Mutating an antibody against an EfeO-type cupredoxin-like protein

The starting design was an antibody Fv, a pair of heavy and light variable domains, seated against the loops and neighboring strands of an EfeO-type cupredoxin-like domain-containing protein from Alphaproteobacteria.

Target sequence: MSVVALAVVLAAAGSARADLSSTIRIVLQKGRHYDPTNLFLRRGDTITLVNGDDSAVHHAFIEADRFAFDAGDQEPGKQATLTLKEPGDFIIQCGIHPKMKLTLHVQ

Starting design: VH: QVQLQESGAGLVKPSETLSLTCGVAGGSISGQTWSWIRQPPGKGLEWIGEIYSGRTVSYNPSLKSRVTISVDTSKSQFSLKLSSVTAADTAVYYCARLTELEEDGIGFAYWGQGTLVTVSS VL: DIQMTQSPSILSASVGDRVTITCRASQSIDDDLAWYQQKPGKAPTLVIYDATKLHSGVPSRFSGTESGTEFTLTISSLQPDDFATYYCQQLQNRPRTFGQGTKLEIK

The predicted pose of the binder on its target:
Amino acid sequence: MSVVALAVVLAAAGSARADLSSTIRIVLQKGRHYDPTNLFLRRGDTITLVNGDDSAVHHAFIEADRFAFDAGDQEPGKQATLTLKEPGDFIIQCGIHPKMKLTLHVQ
Amino acid sequence: QVQLQESGAGLVKPSETLSLTCGVAGGSISGQTWSWIRQPPGKGLEWIGEIYSGRTVSYNPSLKSRVTISVDTSKSQFSLKLSSVTAADTAVYYCARLTELEEDGIGFAYWGQGTLVTVSS
Amino acid sequence: DIQMTQSPSILSASVGDRVTITCRASQSIDDDLAWYQQKPGKAPTLVIYDATKLHSGVPSRFSGTESGTEFTLTISSLQPDDFATYYCQQLQNRPRTFGQGTKLEIK
């Protein structure tokens, strides 16, 4: 675990409610769904995408004016991380399953 | 209500590039998965590749990177280029949309009418 | 690549018959299986998606089943309009492979 994660934990002693969501953000990819389907984040927050299916492959990506993200093909059990550096609303999609969408609300 | 229509040259010489365009009417080209599928005369269907929202592409490995699929959102079109063609590339070429269906289903519910491309000298 | 093996290659039947066409996947694909009908000179049309779900406008005499990696398309009472070639396709991952096809002919 990085020094950033430790620093967030230490800072959370003084602002725990504001920072708890920013240090543990697991997104599950299973059954042609993201879980959760909406996340409220701050700039600098990191999320971890986990393919929780037994056989299905996923392909998380963001296509936005200000940045792009592409996890590539995600075999079962694979994890991918994304750090949100830009404020705004962004949609994570799946290149394999058109209905899979997660909205990120970044402050 | 979505309608797809293939266009392009029906005769291509060996070693040249096959080039097709699919016009999309009655729906948005954005946020959809657009695919090319072909069928040699008297034979089965072969998925060529797909593109999502003009960026993420995936191609059939059997075509060994001879394929380029692209989207022109301003013209509501997407295109296929297949380089270095041979007689084996003679086929009816279909454009299609991978469609979101009831209960989170997916399937190709919209197809163009298909266009025959013959590779011959 | 996931291979789809369809049988039989040709099926001869009469109006009113019950027919079954089989498709087998080379590995688990869950319910990510579609069936298409194709008449000569025409594009394929979607019949079944998610292995068992009837596409809008398709007659209820069509049905699909799945058991492990084996999938079936059944027509309970053949009509003249049903004589065509049928294809299965897996949609779990790319390349999105088709079966070889089954030509359903009038006896």
């Amino acid at each position: 675990m990085s020094v950033v994660a430790l620093a967030v934990v230490l800072a959370a002693a003084g602002s725990a409610r504001a920072d708890l969501s920013s240090t543990i953000r697991i997104v599950l990819q299973k059954g042609r769904h993201y879980d959760p389907t909406n996340l409220f984040l701050r700039r600098g927050d990191t999320i971890t995408l986990v393919n929780g299916d037994d056989s299905a492959v996923h392909h998380a990506f963001i296509e936005a004016d200000r940045f792009a993200f592409d996890a590539g093909d995600q075999e079962p059990g694979k994890q991918a991380t994304l750090t949100l550096k830009e404020p705004g609303d962004f949609i994570i999609q799946c290149g394999i399953h058109p209905k899979m969408k997660l909205t990120l609300h970044v402050q | 209500q979505v309608q797809l229509q293939e266009s392009g040259a029906g005769l291509v010489k060996p070693s040249e590039t096959l080039s097709l365009t699919c016009g999309v009417a009655g729906g948005s080209i954005s946020g959809q998965t657009w695919s090319w599928i072909r069928q040699p005369p008297g034979k089965g269907l072969e998925w060529i590749g797909e593109i999502y929202s003009g960026r993420t592409v995936s191609y059939n490995p059997s075509l060994k990177s001879r394929v380029t699929i692209s989207v022109d959102t301003s013209k509501s079109q997407f295109s296929l280029k297949l380089s270095s063609v041979t007689a084996a590339d003679t086929a009816v070429y279909y454009c299609a949309r991978l469609t979101e269906l009831e209960e989170d289903g997916i399937g190709f519910a919209y197809w163009g009418q298909g266009t025959l491309v013959t590779v011959s000298s | 690549d996931i291979q789809m093996t369809q049988s039989p290659s040709i099926l001869s039947a009469s109006v009113g018959d019950r027919v079954t066409i089989t498709c087998r996947a080379s590995q688990s694909i869950d319910d990510d299986l579609a069936w298409y009908q194709q008449k000569p000179g025409k594009a394929p049309t979607l019949v079944i998606y998610d292995a068992t779900k009837l596409h809008s406008g398709v007659p209820s005499r069509f049905s699909g089943t799945e058991s492990g990696t084996e999938f079936t398309l059944t027509i309970s009472s053949l009509q003249p309009d049903d004589f065509a070639t049928y294809y299965c396709q897996q949609l779990q991952n790319r390349p999105r492979t088709f079966g070889q096809g089954t030509k359903l002919e009038i006896k």

All structures and effects described here were computed, and none was confirmed by experiment. Numbering is sequential along each chain. Antibody residues are marked heavy or light, and the rest belong to the target.

In CDR-H2, heavy Y52 and heavy R55 lay against the strand residues F61, Q93 and E63, while CDR-H3 covered P98 and K99. Light D31, light D32 and light D50 formed salt bridges with R32, and CDR-L3 reached residues including A56, H59 and I96.

The first trial was heavy Y52→R, replacing a tyrosine that rested on F61 and hydrogen-bonded to Q93. The mutation was predicted to boost binding and was kept. Arginine touched F61 and bonded to Q93 much as tyrosine had, so the contacts alone did not explain the gain.

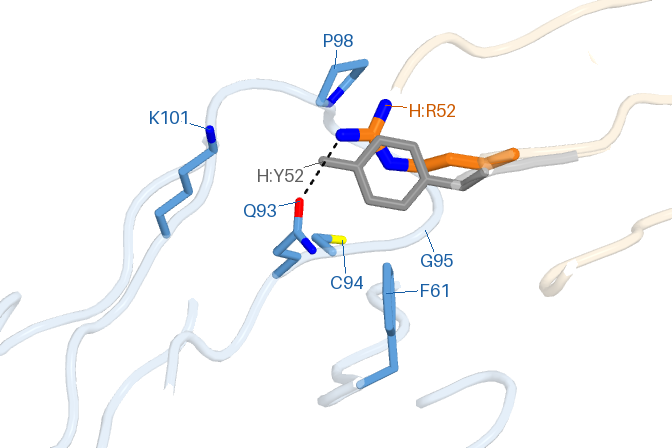
Heavy Y52→R beside F61 and Q93, with the old side chain in gray, the new one in orange and target residues in blue. In every panel, a dashed line is a polar contact in that particular model; a bond that most other predictions lack is treated as absent in the text.

Trial 2 combined heavy R52→G, heavy L101→R and heavy E103→H. The arginine met F61 and Q93, the leucine's backbone bonded to K99, and the glutamate grazed K99. The predicted effect was negative. None of the replacements held a lasting contact with the target. Removing the arginine side chain was a plausible cost, but its share could not be separated from the others.

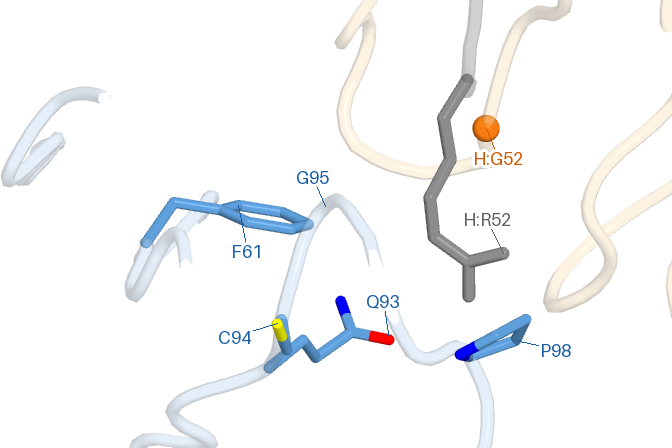
Heavy R52→G near F61, Q93 and G95.

Trial 3 made heavy R55→F, heavy D104→T and heavy G105→R. The arginine had leaned on E63, the aspartate had touched K99 and bonded through its backbone to R32, and the glycine had brushed R32 and K99. The set was predicted to be tolerated, with about no change, and was not kept. Phenylalanine lay against F61, E63 and D70, while the new CDR-H3 residues made no stable contact. Gains and losses may have canceled.

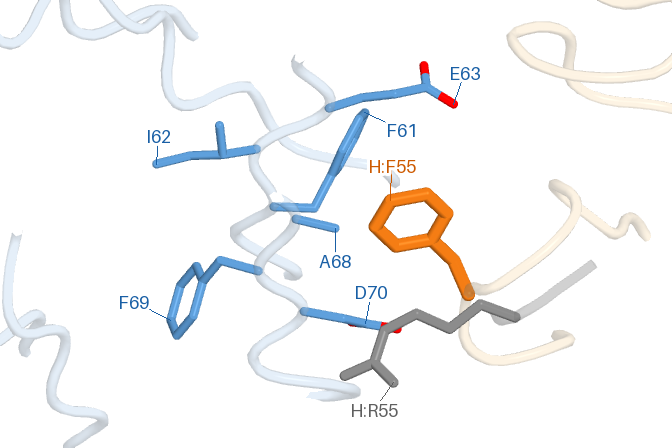
Heavy R55→F near F61, E63 and D70, with the old binder overlaid on the new pose.

Heavy L101→V, light S28→N and light R94→K came together in trial 4. The leucine and serine had bonded through their backbones to K99 and S55, respectively, and the arginine had engaged H59, D73 and I96. The combination was predicted to be damaging. The antibody could not be placed reliably on the target, which left no contacts to interpret.

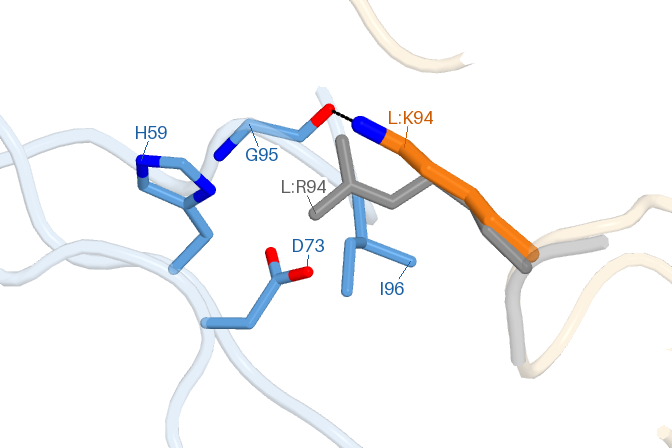
Light R94→K with H59, D73 and I96.

Trial 5 introduced heavy E102→P, light D30→E and light Q92→N. Heavy E102 had skimmed K99, light D30 had sat near the similarly charged D53, and light Q92 had touched A56 and bonded through its backbone to H97. The predicted effect was positive, and all three joined heavy R52 in the best design so far.

Light E30 formed a salt bridge with R32, the asparagine kept the bond to H97, and the proline had no regular partner. Elsewhere, CDR-H2 gained contacts with I62 and D70. The longer acid may have helped by trading repulsion for attraction, though no mutation was tested alone.

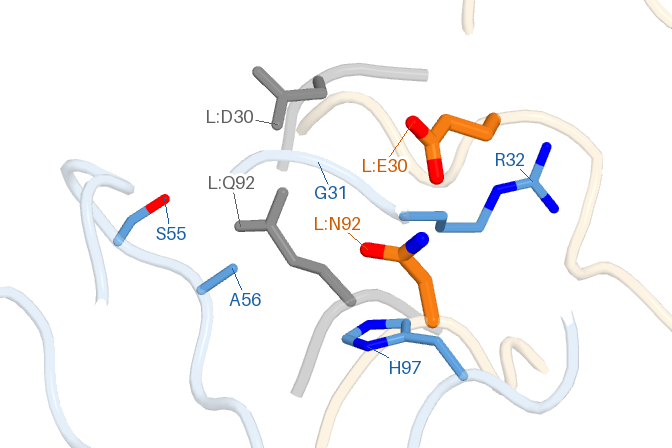
Light Q92→N and light D30→E among R32, A56 and H97.

In trial 6, heavy D104→E lengthened an aspartate that touched K99 and formed a salt bridge with K101. This was predicted to diminish binding. Glutamate stayed against K99 but lost the bridge, suggesting that the placement of the charge mattered in this pose.

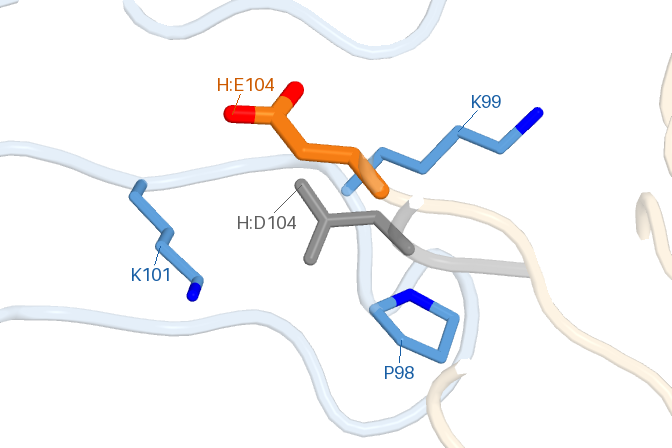
Heavy D104→E beside P98, K99 and K101.

Trial 7 was heavy R52→Q. By then, the arginine lay against F61 and paired with the acidic E63. Glutamine was predicted to be damaging. It retained only the F61 contact, the pose shifted, and nearby CDR-H2 residues lost contacts with I62 and D70. The positive charge had probably helped to position the loop.

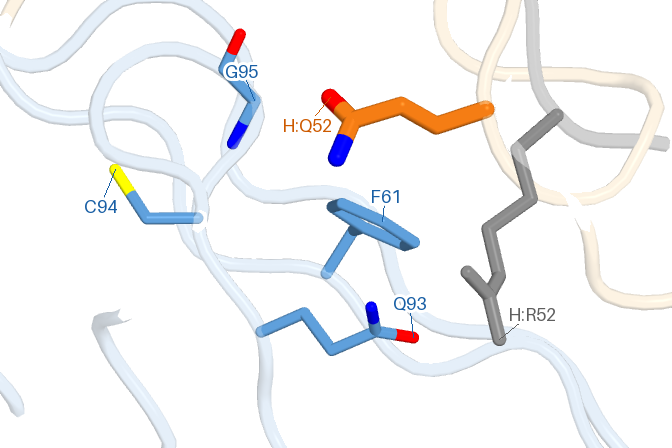
Heavy R52→Q near F61 and Q93, with the old binder overlaid on the new pose.

Light D31→S, in trial 8, replaced an aspartate that formed salt bridges with R32 and K99. The predicted effect was strongly negative. Serine made no lasting contact, and across the interface heavy R55 lost its bridge to E63. A small neutral side chain apparently could not stand in for an acid facing these basic residues.

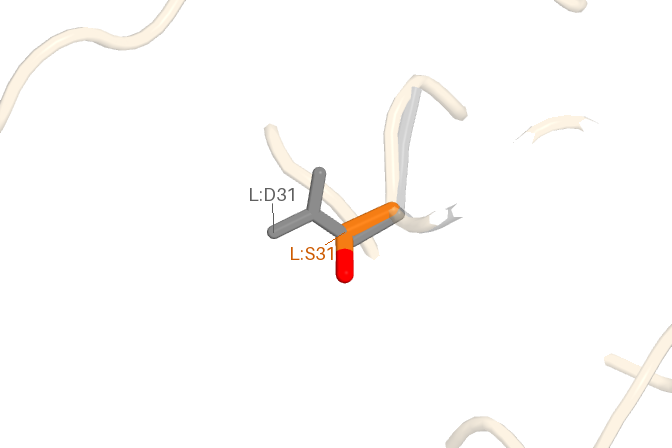
Light D31→S, with the old binder overlaid on the new pose and no target residue close enough to draw.

Trial 9 tested heavy R55→Y. This arginine now touched F61 and D70, bonded to the backbone of I62 and formed a salt bridge with E63. Tyrosine was predicted to diminish binding sharply. Its ring rested on F61 and E63 without replacing the polar bonds, which likely explained the loss. Phenylalanine had been tolerated here, but alongside other mutations and before those bonds had formed.

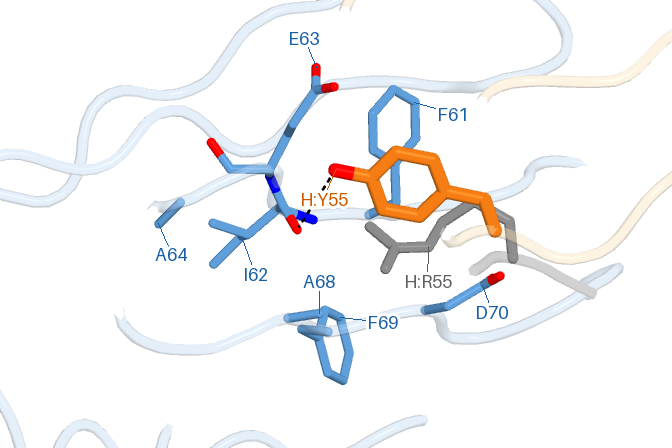
Heavy R55→Y among F61, I62, E63 and D70.

Trial 10 returned to the aspartate that touched K99 and paired with K101, this time with heavy D104→Q. The mutation was predicted to be damaging. Glutamine met K99 but, being neutral, could form no salt bridge. Since glutamate had also fallen short, both the length and the charge of aspartate seemed to suit this pose.

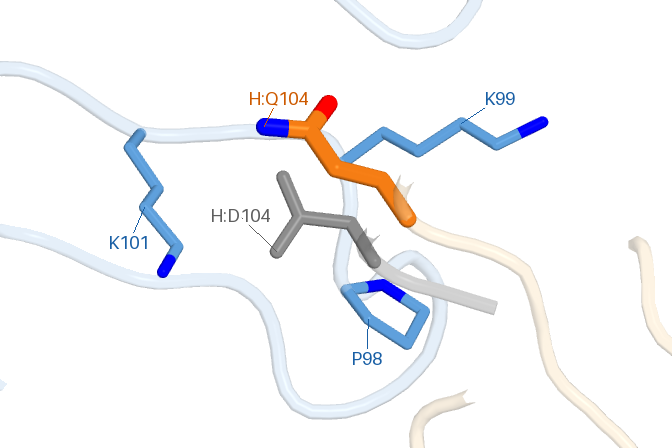
Heavy D104→Q beside P98, K99 and K101.

In trial 11, heavy R52→I put a branched hydrophobic residue where arginine met F61 and E63. A large negative effect was predicted. Isoleucine contacted F61 and G95, but the bridge to E63 disappeared, as did the loop's contacts with I62 and D70. Covering F61 was apparently only part of the arginine's contribution.

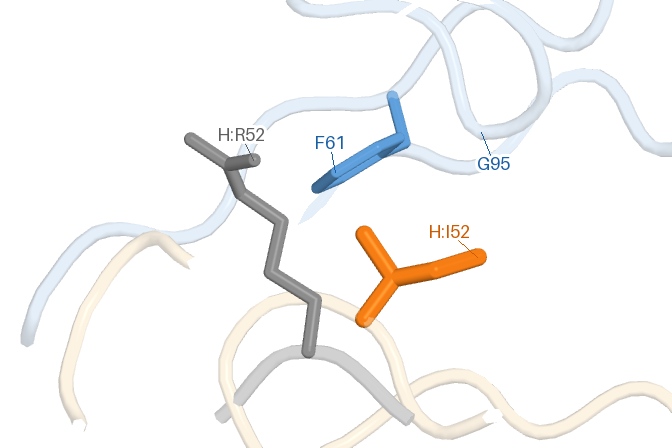
Heavy R52→I near F61 and G95, with the old binder overlaid on the new pose.

Trial 12, light D31→K, reversed the charge of the residue bridging R32 and K99. It was predicted to be highly damaging. Lysine found no stable partner, the antibody shifted, and heavy R52 lost its bridge to E63. Repulsion may have contributed, but the serine result suggested that losing the acid was already very costly.

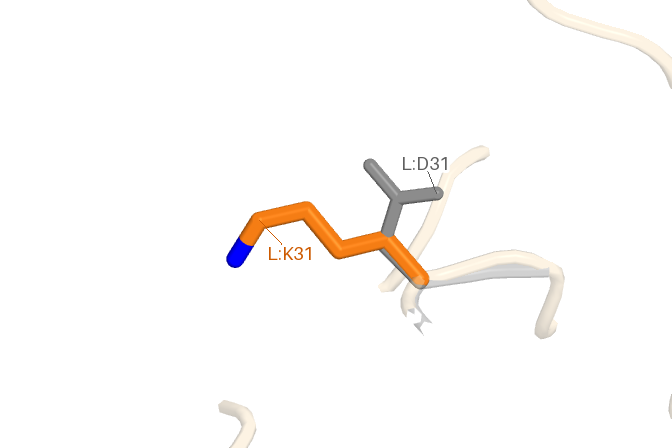
Light D31→K, with the old binder overlaid on the new pose and no target residue near enough to show.

Heavy R55→W followed in trial 13, replacing the arginine that spanned F61, I62, E63 and D70. The predicted effect was negative. Tryptophan hydrogen-bonded to E63 and lay against A68 and D70, but lacked the salt bridge and the bond to I62. That partial substitute may explain why it cost less than tyrosine.

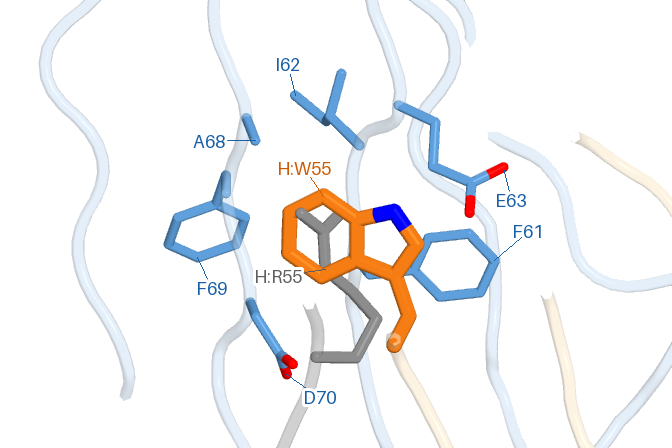
Heavy R55→W among I62, E63, A68 and D70.

Trial 14 made heavy T56→I, at a threonine that touched G72 and bonded to D70 through its side chain and backbone. The mutation was predicted to be advantageous and entered the best design so far. The pose shifted, and isoleucine settled against H59, F61 and G95. Heavy R52 exchanged its bridge to E63 for a hydrogen bond to Q93, heavy S53 bonded to E63, and heavy R55 gained a salt bridge with D70. Hydrophobic contact around F61, together with these new pairings, probably outweighed the lost bonds.

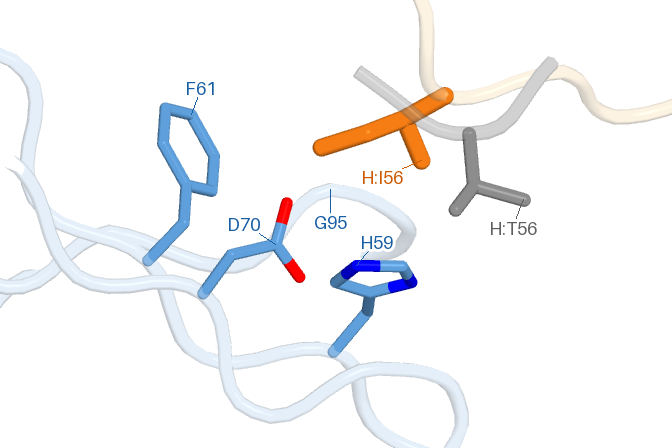
Heavy T56→I near H59, F61, D70 and G95, with the old binder overlaid on the new pose.

In trial 15, heavy I106→A trimmed a side chain that covered P98 and K99. This was predicted to diminish binding greatly. Alanine only just reached P98, the pose moved, and light E30 lost its hold on R32 and H33. The bulk of isoleucine seemed to brace the antibody against this target loop.

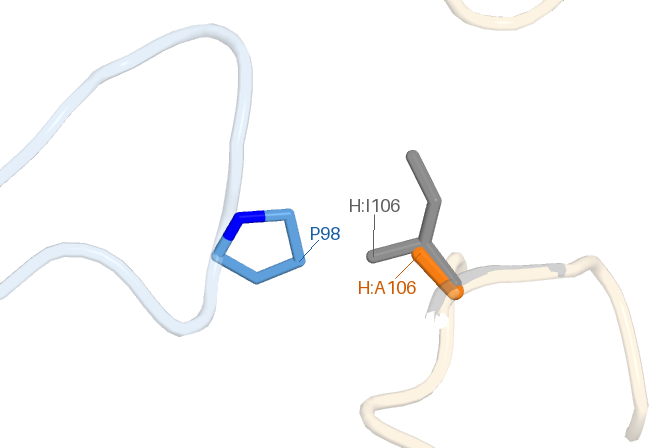
Heavy I106→A beside P98, with the old binder overlaid on the new pose.

Trial 16 restored a starting residue with heavy R52→Y. The arginine now touched F61 and G95 and hydrogen-bonded to Q93 and the backbone of C94. The reversal was predicted to be severely damaging. Tyrosine kept similar neighbors and the bond to Q93, but not the bond to C94. That bond and some contacts lost elsewhere may have mattered, though these modest changes only partly explained so large a drop.

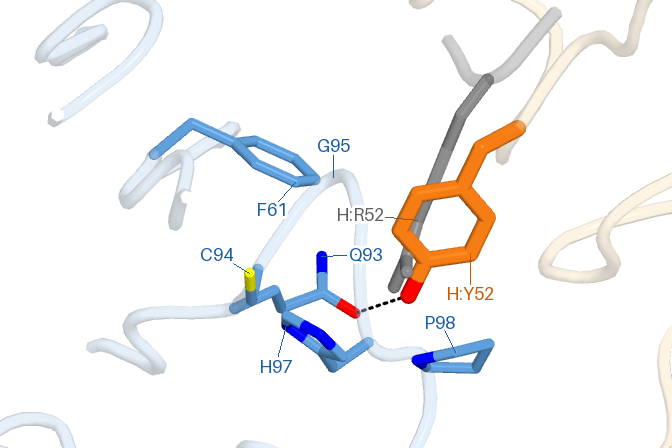
Heavy R52→Y among F61, Q93, C94 and G95.

Trial 17 was light R94→V. This arginine had originally engaged H59 and D73 as well as I96, but now only rested against I96. Valine was predicted to boost binding and was carried forward. It preserved the I96 contact, while a few contacts elsewhere dropped away. The contacts offered no clear explanation, although a compact hydrophobic group may suit I96 better than a long side chain with an unpaired charge.

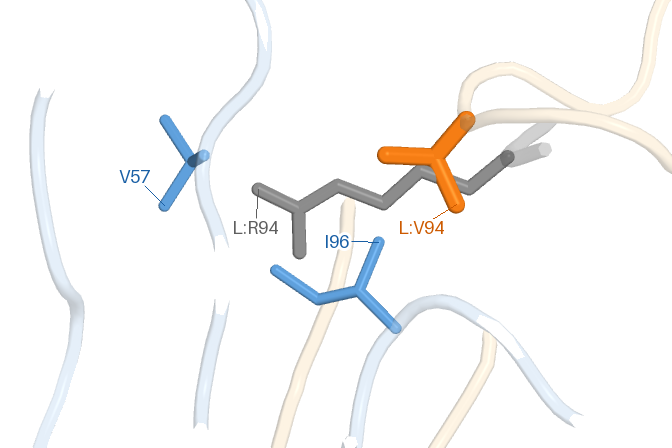
Light R94→V beside V57 and I96.

In trial 18, light E30→L replaced the glutamate that formed a salt bridge with R32 and a hydrogen bond with H33. The predicted effect was negative. Leucine leaned on R32 but could supply neither polar interaction, the likely reason for the decline.

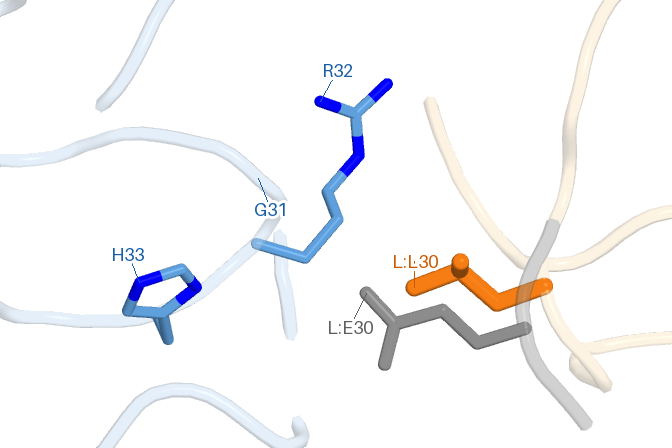
Light E30→L beside G31, R32 and H33.

The best design overall came from trial 17. It carried heavy Y52→R, heavy T56→I, heavy E102→P, light D30→E, light Q92→N and light R94→V. Its interface was modeled with confidence, and it was predicted to bind far better than the starting design.

Final design: VH: QVQLQESGAGLVKPSETLSLTCGVAGGSISGQTWSWIRQPPGKGLEWIGEIRSGRIVSYNPSLKSRVTISVDTSKSQFSLKLSSVTAADTAVYYCARLTELPEDGIGFAYWGQGTLVTVSS VL: DIQMTQSPSILSASVGDRVTITCRASQSIEDDLAWYQQKPGKAPTLVIYDATKLHSGVPSRFSGTESGTEFTLTISSLQPDDFATYYCQQLNNVPRTFGQGTKLEIK

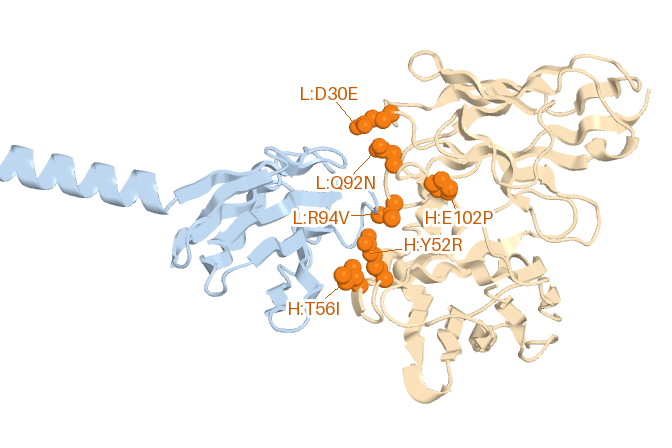
The final complex, with the target in pale blue, the binder in pale orange and side chains that differ from the start as orange spheres.

Against this target, the predictions favor matching charges on either side of a hydrophobic contact area. The basic R32 and K99 call for acids: aspartate at light 31 and glutamate at light 30, accompanied by light D32 and light D50, which were never varied. The acidic E63 and D70 suit arginine at heavy 55. Arginine is also favored at heavy 52, where it can lie along F61 and still hydrogen-bond to Q93 and the C94 backbone.

The hydrophobic contacts favor branched side chains: isoleucine at heavy 56 against H59, F61 and G95, isoleucine at heavy 106 over P98 and K99, and valine at light 94 against I96. The changes to avoid most, judging by predicted binding, are removing or reversing the charge at light 31, shrinking heavy 106 to alanine, and using tyrosine at heavy 52 or heavy 55 or isoleucine at heavy 52. Aspartate was also preferred to glutamate or glutamine at heavy 104, though that was tested in an earlier pose, and its salt bridge to K101 did not persist in the final design.